# Reading a nanobody interface on an FMN reductase-like protein

The surface covered by this nanobody lay where helices met β-strands, and it combined leucines, valines and tyrosines with several positively charged lysines. It belonged to an NADPH-dependent FMN reductase-like domain-containing protein from Lactobacillaceae.

Target sequence: MKYLFINASANPGGTTANLAGQLLKGKDYETFNLADYHIYPLGQENTSNDQFNELCGQVRKADVLIIGTPVYWSSMSAYMKIMIDRMTNVMGENNPFSGKNLYLIIDGSAPQDTIPHVKHVWEHVSRRFNMNFKKTVTNV

Starting nanobody: QVQLVETGGGLVQPGGSLRLSCAASGFTLSLFDFGWARQVPGKGLEWVSRISTEGNTYYQDSVKGRFTISRDNAKSTVYLQMNSLKPEDTAVYYCAKLEDDDFDPDELWGQGTQVTVSS

Predicted starting complex, target first:
């Protein structure tokens, strides 16, 4: 199994990464820290330095995706939301997300209604991109 | 040190109750599913109950309605409430941290606690 951790935290070495490390203990895995790359919002990706294709390249190599976000202002991070919007660009036959097993990490203590909201977003995304949404885990 | 420690076993009359506790240390309990299994002398190890990270519970048919699994993530503890105990429930009960299908089977088990149901 090839594992990819996609980190949507503003802090690559923070709690979100620690939770992923605990979940993946004993496994070799690759990390993609969204905060370290230039991934522009949908509609603004026509720049020479946009790096969404680098994310897609790593996703193609993986069998299992672990995607983690801290709770920022009662929601997923902007990094995660931008990535979701940009997945529109790869909807269809060249979809790198198709067939992947997905684990969602939501790193946050409050508000408690954030967990089901972010989970529901990824349930919809998983259906549209043919991913196998396996579970949501939290630190609460 | 990562470990699970079961407590709460003992000797009880048929129809009695026990509450088993499984204390976890060295990791974030809320990330994992947990289960109880039992070893009956002369038989293999059998699953009794399971609880998911999202709170869904599952039971072996023979204990359904009598046993209740629960978790308290803040106390890093998993429980098994055992009611209406029968002699056939006599076993060593083990708590286990469960791995999902996508990960290698690297389950963590406690040392077990003896439950004896006898007149």
């Amino acid at each position: 199994m090839k594992y990819l951790f996609i980190n949507a935290s503003a802090n690559p070495g923070g709690t979100t990464a620690n939770l992923a490390g605990q979940l993946l203990k004993g496994k070799d895995y690759e990390t993609f820290n969204l905060a370290d790359y230039h991934i522009y919002p949908l509609g603004q990706e026509n720049t020479s330095n946009d790096q969404f294709n680098e994310l897609c390249g790593q996703v193609r190599k993986a069998d299992v995706l672990i995607i983690g976000t801290p709770v920022y202002w009662s929601s997923m991070s902007a990094y995660m939301k931008i990535m979701i919007d940009r997945m529109t660009n790869v909807m269809g036959e060249n979809n790198p997300f198709s067939g992947k097993n997905l684990y969602l990490i939501i790193d946050g203590s409050a508000p408690q209604d954030t967990i089901p909201h972010v989970k529901h977003v990824w349930e919809h995304v998983s259906r549209r991109f043919n991913m196998n949404f396996k579970k949501t885990v939290t630190n609460v | 040190q990562v470990q699970l420690v079961e407590t709460g076993g003992g000797l009880v009359q048929p129809g009695g109750s026990l509450r088993l506790s499984c204390a976890a240390s060295g990791f974030t309990l809320s990330l994992f599913d947990f289960g109880w299994a039992r070893q009956v002398p002369g038989k293999g190890l059998e699953w009794v109950s399971r609880i998911s990270t999202e709170g869904n519970t599952y039971y072996q048919d023979s204990v359904k309605g009598r046993f209740t699994i629960s978790r308290d993530n803040a106390k890093s503890t998993v429980y098994l409430q055992m009611n209406s105990l029968k002699p056939e429930d006599t076993a060593v009960y083990y708590c286990a941290k469960l791995e999902d299908d996508d990960f290698d089977p690297d389950e963590l088990w406690g040392q077990g606690t003896q439950v004896t149901v006898s007149s």

All structures and binding outcomes here were computed predictions, with no experiments behind them. Residues are numbered sequentially along each chain, without an antibody numbering scheme. Each variant was made from, and compared with, the best design so far, called the reference.

## CDR1 and CDR3 across the helix and strands

In terms of predicted binding, p.Phe32Met together with p.Asp102Gln was a step backward from the reference. The binder's Phe32, in CDR1, had rested against the target's Leu23. In CDR3, Asp102 had hydrogen-bonded to the target's Tyr3, Asn101 and Tyr103 and formed a salt bridge with its Lys134.

The variant could not be placed reliably on the target, so its contacts were unknown. Losing either an aromatic ring or a negative charge could have been responsible, and neither edit was kept.

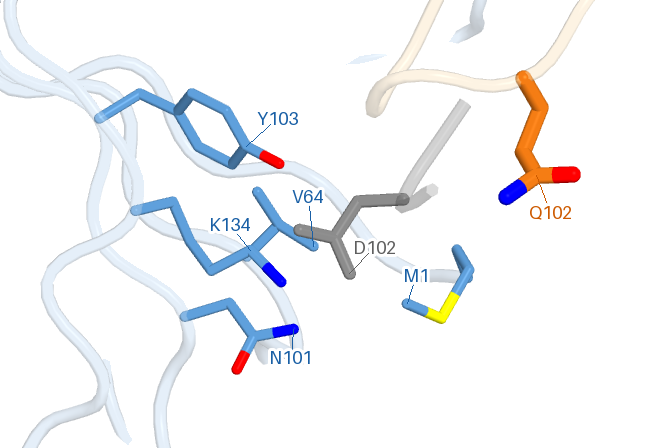
The p.Asp102Gln edit laid onto the earlier pose, with the old side chain in gray, the new one in orange, and the target's Met1, Val64, Asn101, Tyr103 and Lys134 in blue. Throughout, dashed lines are the polar contacts of just the one model drawn; only those that persist from model to model count as bonds in the text.

In the modelled complex, p.Ser30Gly was a strongly affinity-enhancing change. Ser30 in CDR1 had hydrogen-bonded to the backbone of the target's Thr138, whereas glycine only grazed that residue and Val137. However, the binder's Thr28 gained packing against the target's Asn139, and its Glu54 gained packing and a hydrogen bond with the target's Thr136. Glycine's small size and backbone freedom may have let the loops settle more closely, outweighing the lost bond. This variant became the reference.

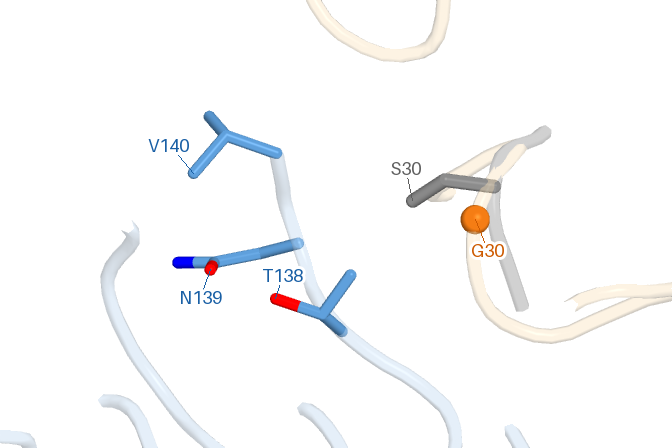
The p.Ser30Gly edit beside the target's Thr138, Asn139 and Val140.

The p.Phe103Trp edit was predicted to impair binding severely. The binder's Phe103, in CDR3, had nestled among the target's Tyr3, Leu23, Leu24 and Tyr103. Tryptophan held no lasting contact there, and neighboring Asp102 lost its packing against the target's Val64 and its hydrogen bond to Asn101. Both side chains are aromatic, so the likely problem was fitting a double ring into a space suited to a single one. Phe103 stayed.

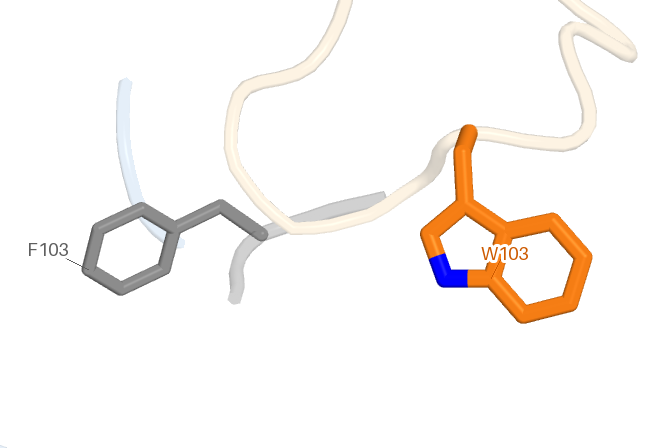
The p.Phe103Trp edit, with the old binder laid onto the new pose and no target residue close enough to draw.

For predicted binding, p.Asp104Gly was an improvement over the reference. Asp104 in CDR3 had only brushed the target's Lys27, and glycine made no consistent contact of its own. The gains appeared nearby: the binder's Phe103 formed a backbone hydrogen bond to Lys27, and its Asp102 packed against the target's Met1, although Glu54 in CDR2 lost its packing against the target's Thr136. A more flexible backbone may have helped CDR3 seat its contact residues. The edit was carried forward.

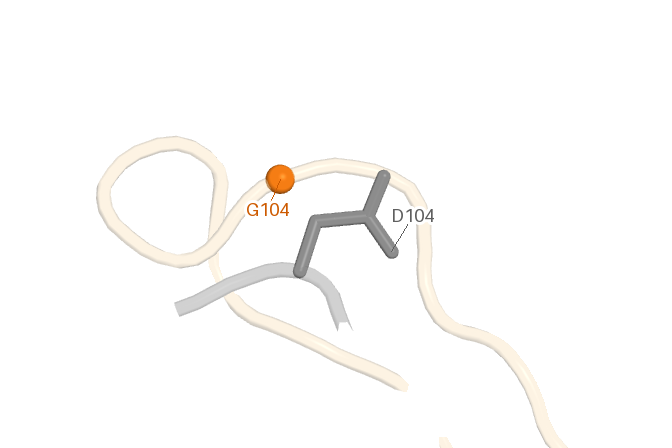
The p.Asp104Gly edit, with no target residue near enough to show.

## CDR2 at the target's C-terminal strand

In the computed complex, p.Glu54Gln reduced affinity. The binder's Glu54 had formed a salt bridge with the target's Lys119 and hydrogen bonds with Thr136, including its backbone. Glutamine merely skimmed those residues and Lys135. Because it is nearly the same size as glutamate but neutral, the result suggested that the charge held this side chain in place. Glu54 was retained.

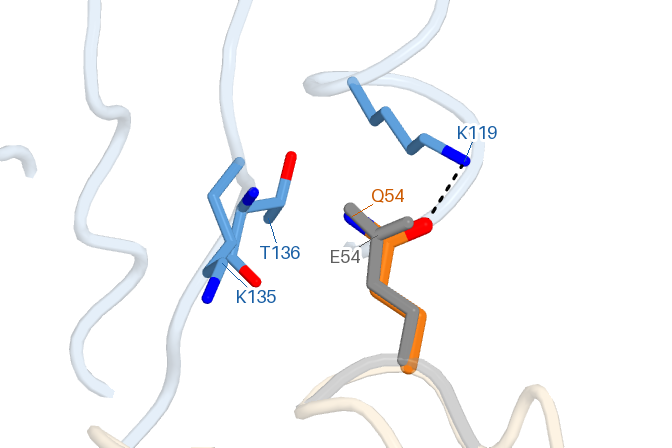
The p.Glu54Gln edit near the target's Lys119, Lys135 and Thr136.

Combining p.Thr53Trp with p.Phe103Glu was expected to weaken binding greatly. Thr53 in CDR2 had hydrogen-bonded to the backbone of the target's Thr136 and leaned on Val137, while the binder's Phe103 had occupied its leucine and tyrosine patch. No trustworthy arrangement of the complex emerged. Crowding at the strand and a charge in a hydrophobic site were both plausible causes, but the pair could not distinguish them. Both edits were dropped.

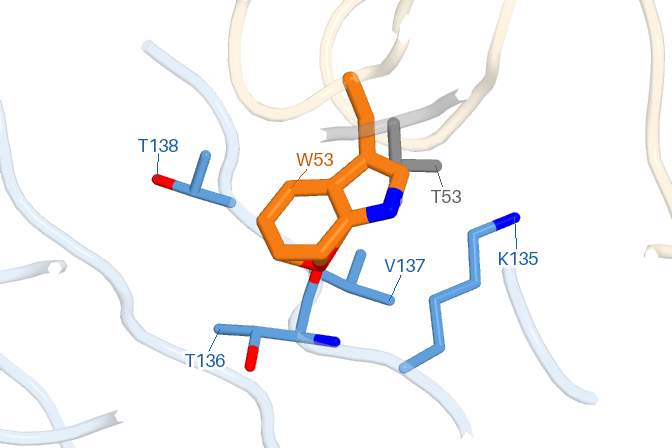
The p.Thr53Trp edit alongside the target's Lys135, Thr136, Val137 and Thr138.

## The helix around the target's Gln22

In terms of modelled binding, p.Thr28Asp was a large step backward. Thr28 in CDR1 had packed against the target's Leu19 and Asn139 and hydrogen-bonded to Gln22, partly through backbone atoms. The variant's position on the target was too uncertain to read new contacts. Threonine offers both a methyl group and a hydroxyl, which probably suited this partly greasy, partly polar spot better than a carboxylate did. The reference stood.

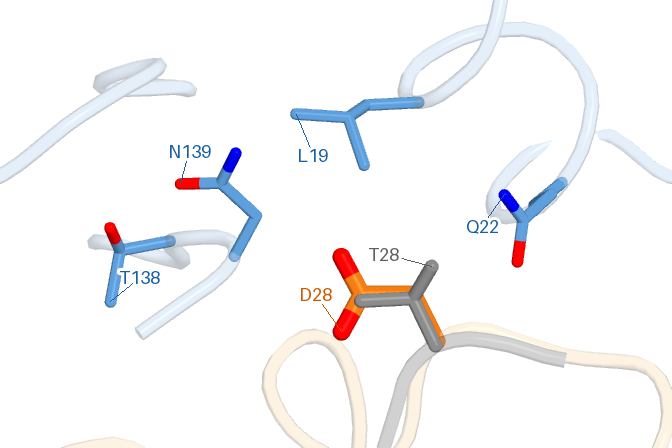
The p.Thr28Asp edit laid onto the earlier pose, with the target's Leu19, Gln22, Thr138 and Asn139.

The variant carrying p.Leu31Tyr and p.Phe103Ile sharply reduced predicted affinity. Leu31 in CDR1 had bridged the target's helix and strand by touching Leu19, Gln22 and Val137, and the binder's Phe103 had lain against Leu23 and Leu24 farther along that helix. This variant also lacked a dependable binding pose. Tyrosine may have been too bulky, or branched isoleucine a poor substitute for a flat ring, but neither was tested alone. Neither was kept.

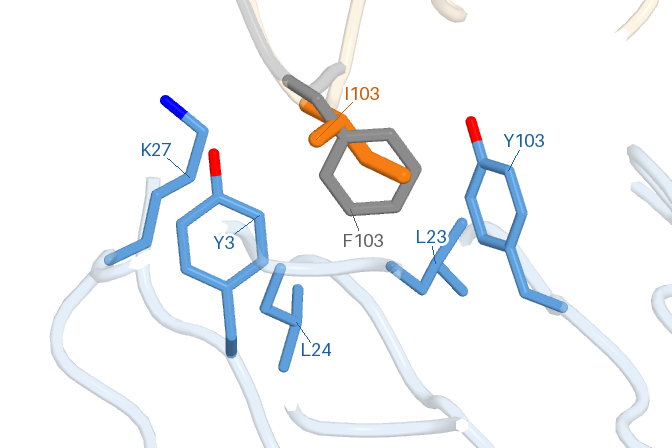
The p.Phe103Ile edit among the target's Tyr3, Leu23, Leu24, Lys27 and Tyr103.

## CDR1 opposite the target's Lys135

The p.Asp33Glu edit was predicted to impair binding. The binder's Asp33 had formed a salt bridge with the target's Lys135, which glutamate hardly touched despite carrying the same charge. New packing of the binder's Glu54 and Asp100 against the target's Lys119 and Lys135, respectively, did not compensate. The extra methylene probably moved the carboxylate out of position, and Asp33 stayed.

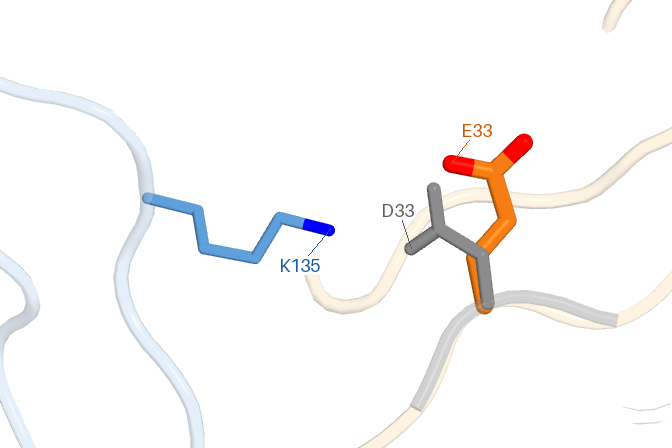
The p.Asp33Glu edit beside the target's Lys135.

For computed binding, p.Asp33Thr fell far behind the reference. The salt bridge to the target's Lys135 again gave way to a glancing contact. Threonine is neutral and branches close to the backbone, so it probably offered neither the charge nor the shape that suited this lysine. It was discarded.

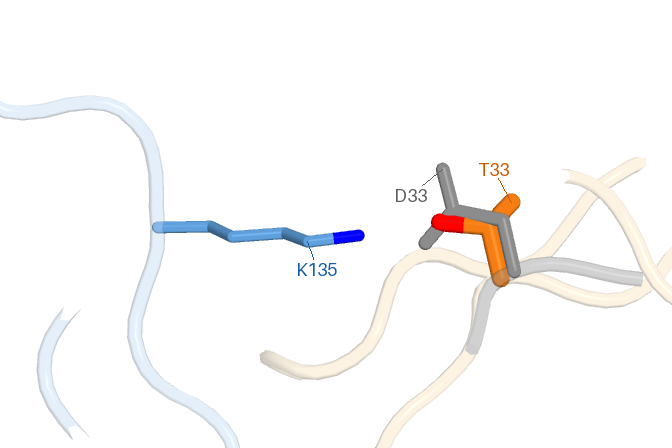
The p.Asp33Thr edit with the target's Lys135.

## The margins of CDR2 and CDR3

In the modelled complex, p.Tyr58Asp with p.Pro105Asn enhanced affinity. Neither binder position, 58 in CDR2 or 105 in CDR3, held a persistent target contact before or after, although Glu54 regained its packing against the target's Thr136. The contacts explained little here. Added negative charge or release from proline's backbone constraint might have acted indirectly. Both edits entered the reference.

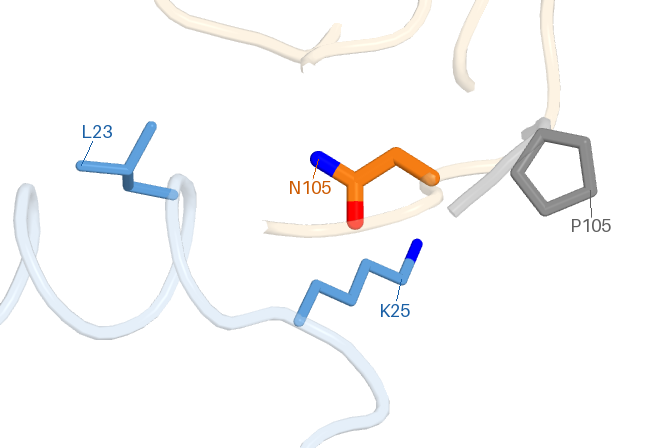
The p.Pro105Asn edit, with the old binder laid onto the new pose near the target's Leu23 and Lys25.

The p.Asp106Glu edit was expected to make essentially no difference to binding. Neither acid at this CDR3 position engaged the target consistently, which may be why extra length was tolerated here when it had not been at the binder's position 33. The reference kept Asp106.

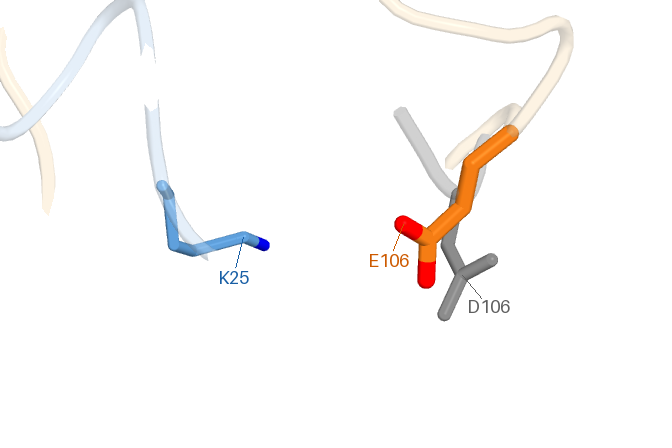
The p.Asp106Glu edit near the target's Lys25.

In terms of predicted binding, p.Asn105Pro was a step backward. Neither residue had a stable hold on the target, so direct contacts did not explain the loss. This variant restored the binder's proline while leaving Asp58 in place, suggesting that Asn105 had contributed to the paired gain, perhaps by allowing CDR3 a more favorable shape. Asn105 remained.

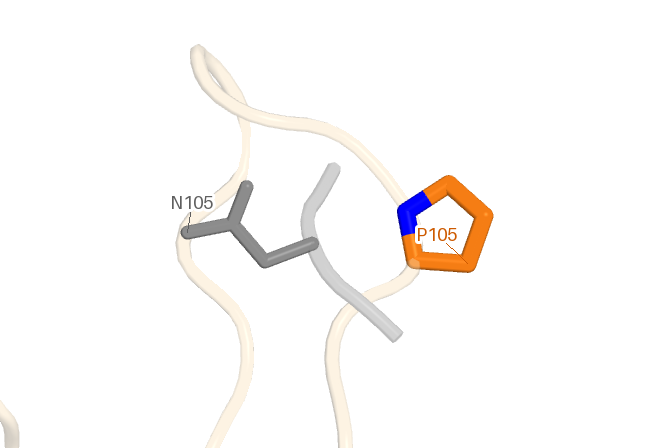
The p.Asn105Pro edit, with the old binder laid onto the new pose and no target residue within drawing range.

## Between the target's Leu23 and Lys135

Together, p.Phe32Ser and p.Asp100Tyr lowered computed affinity. The binder's Phe32 had by now only lightly touched the target's Gln22 and Leu23, and serine lost even that. Asp100 in CDR3 had packed against the target's Tyr103 and Lys135, with a hydrogen bond to the former and a salt bridge to the latter.

The new tyrosine spread across the target's Leu23, Tyr103, Lys135 and Val137 but made neither polar interaction. Broader packing may have been a poor trade for those bonds, although the serine could also have been responsible. The pair was set aside.

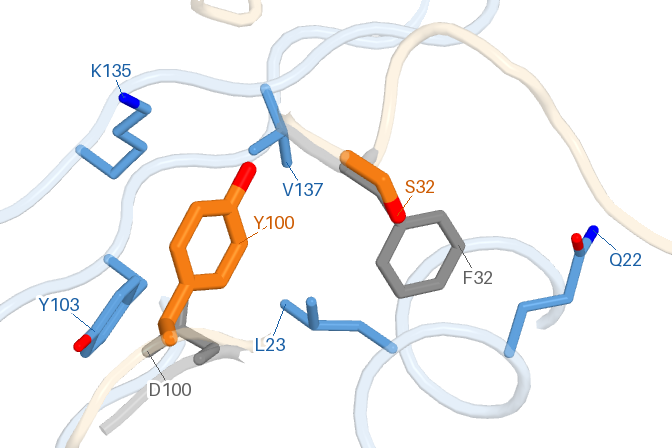
The p.Asp100Tyr and p.Phe32Ser edits with the target's Gln22, Leu23, Tyr103, Lys135 and Val137.

The p.Asp33Gly edit was predicted to weaken binding. Removing this CDR1 side chain erased its salt bridge to the target's Lys135, and new packing of the binder's Thr53 against that lysine did not make up for it. Glutamate, threonine and glycine had all lost the bridge, pointing to a shared cause, though the contacts did not show why threonine fared worst. Asp33 was kept.

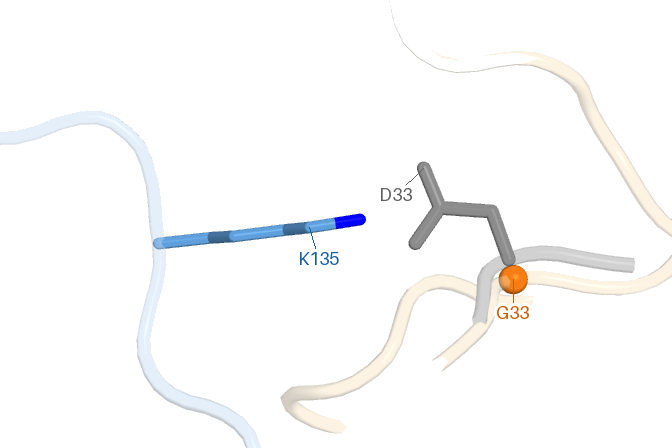
The p.Asp33Gly edit next to the target's Lys135.

## The interface as a whole

The best design carried p.Ser30Gly, p.Tyr58Asp, p.Asp104Gly and p.Pro105Asn. Its predicted binding was far better than the starting nanobody's, and its interface was modelled with confidence.

Final nanobody: QVQLVETGGGLVQPGGSLRLSCAASGFTLGLFDFGWARQVPGKGLEWVSRISTEGNTDYQDSVKGRFTISRDNAKSTVYLQMNSLKPEDTAVYYCAKLEDDDFGNDELWGQGTQVTVSS

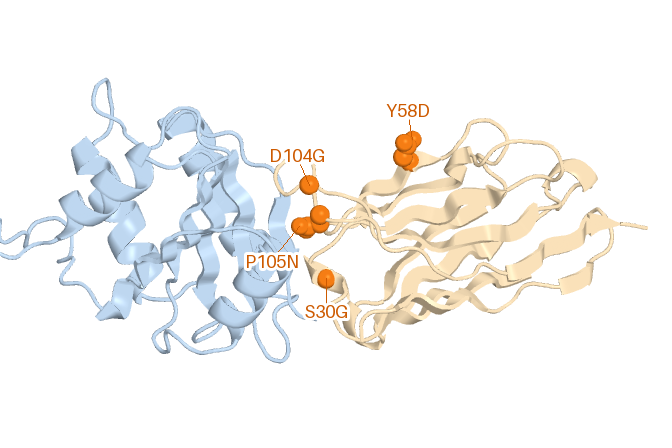
The final complex, with the target in pale blue, the binder in pale orange and the side chains that differ from the start as orange spheres.

The predictions favored a binder with closely fitted nonpolar contacts: Phe103 in the target's leucine and tyrosine patch, Leu31 between helix and strand, and threonines at 28 and 53 that could both pack and hydrogen-bond. Around these, they favored acids facing the target's lysines and polar groups. The binder's Asp33 and Asp100 paired with the target's Lys135, its Glu54 with Lys119, and its Asp102 with Asn101 and Tyr103. The evidence for binder positions 31, 53, 100 and 102 was less direct, since they changed only in paired edits.

Beside those contacts, the predictions favored glycine at binder positions 30 and 104 and asparagine over proline at 105, possibly because they let the loops settle. The changes to avoid were enlarging the ring at 103, placing an acid at 28, neutralizing Glu54, and altering either the charge or the reach of Asp33.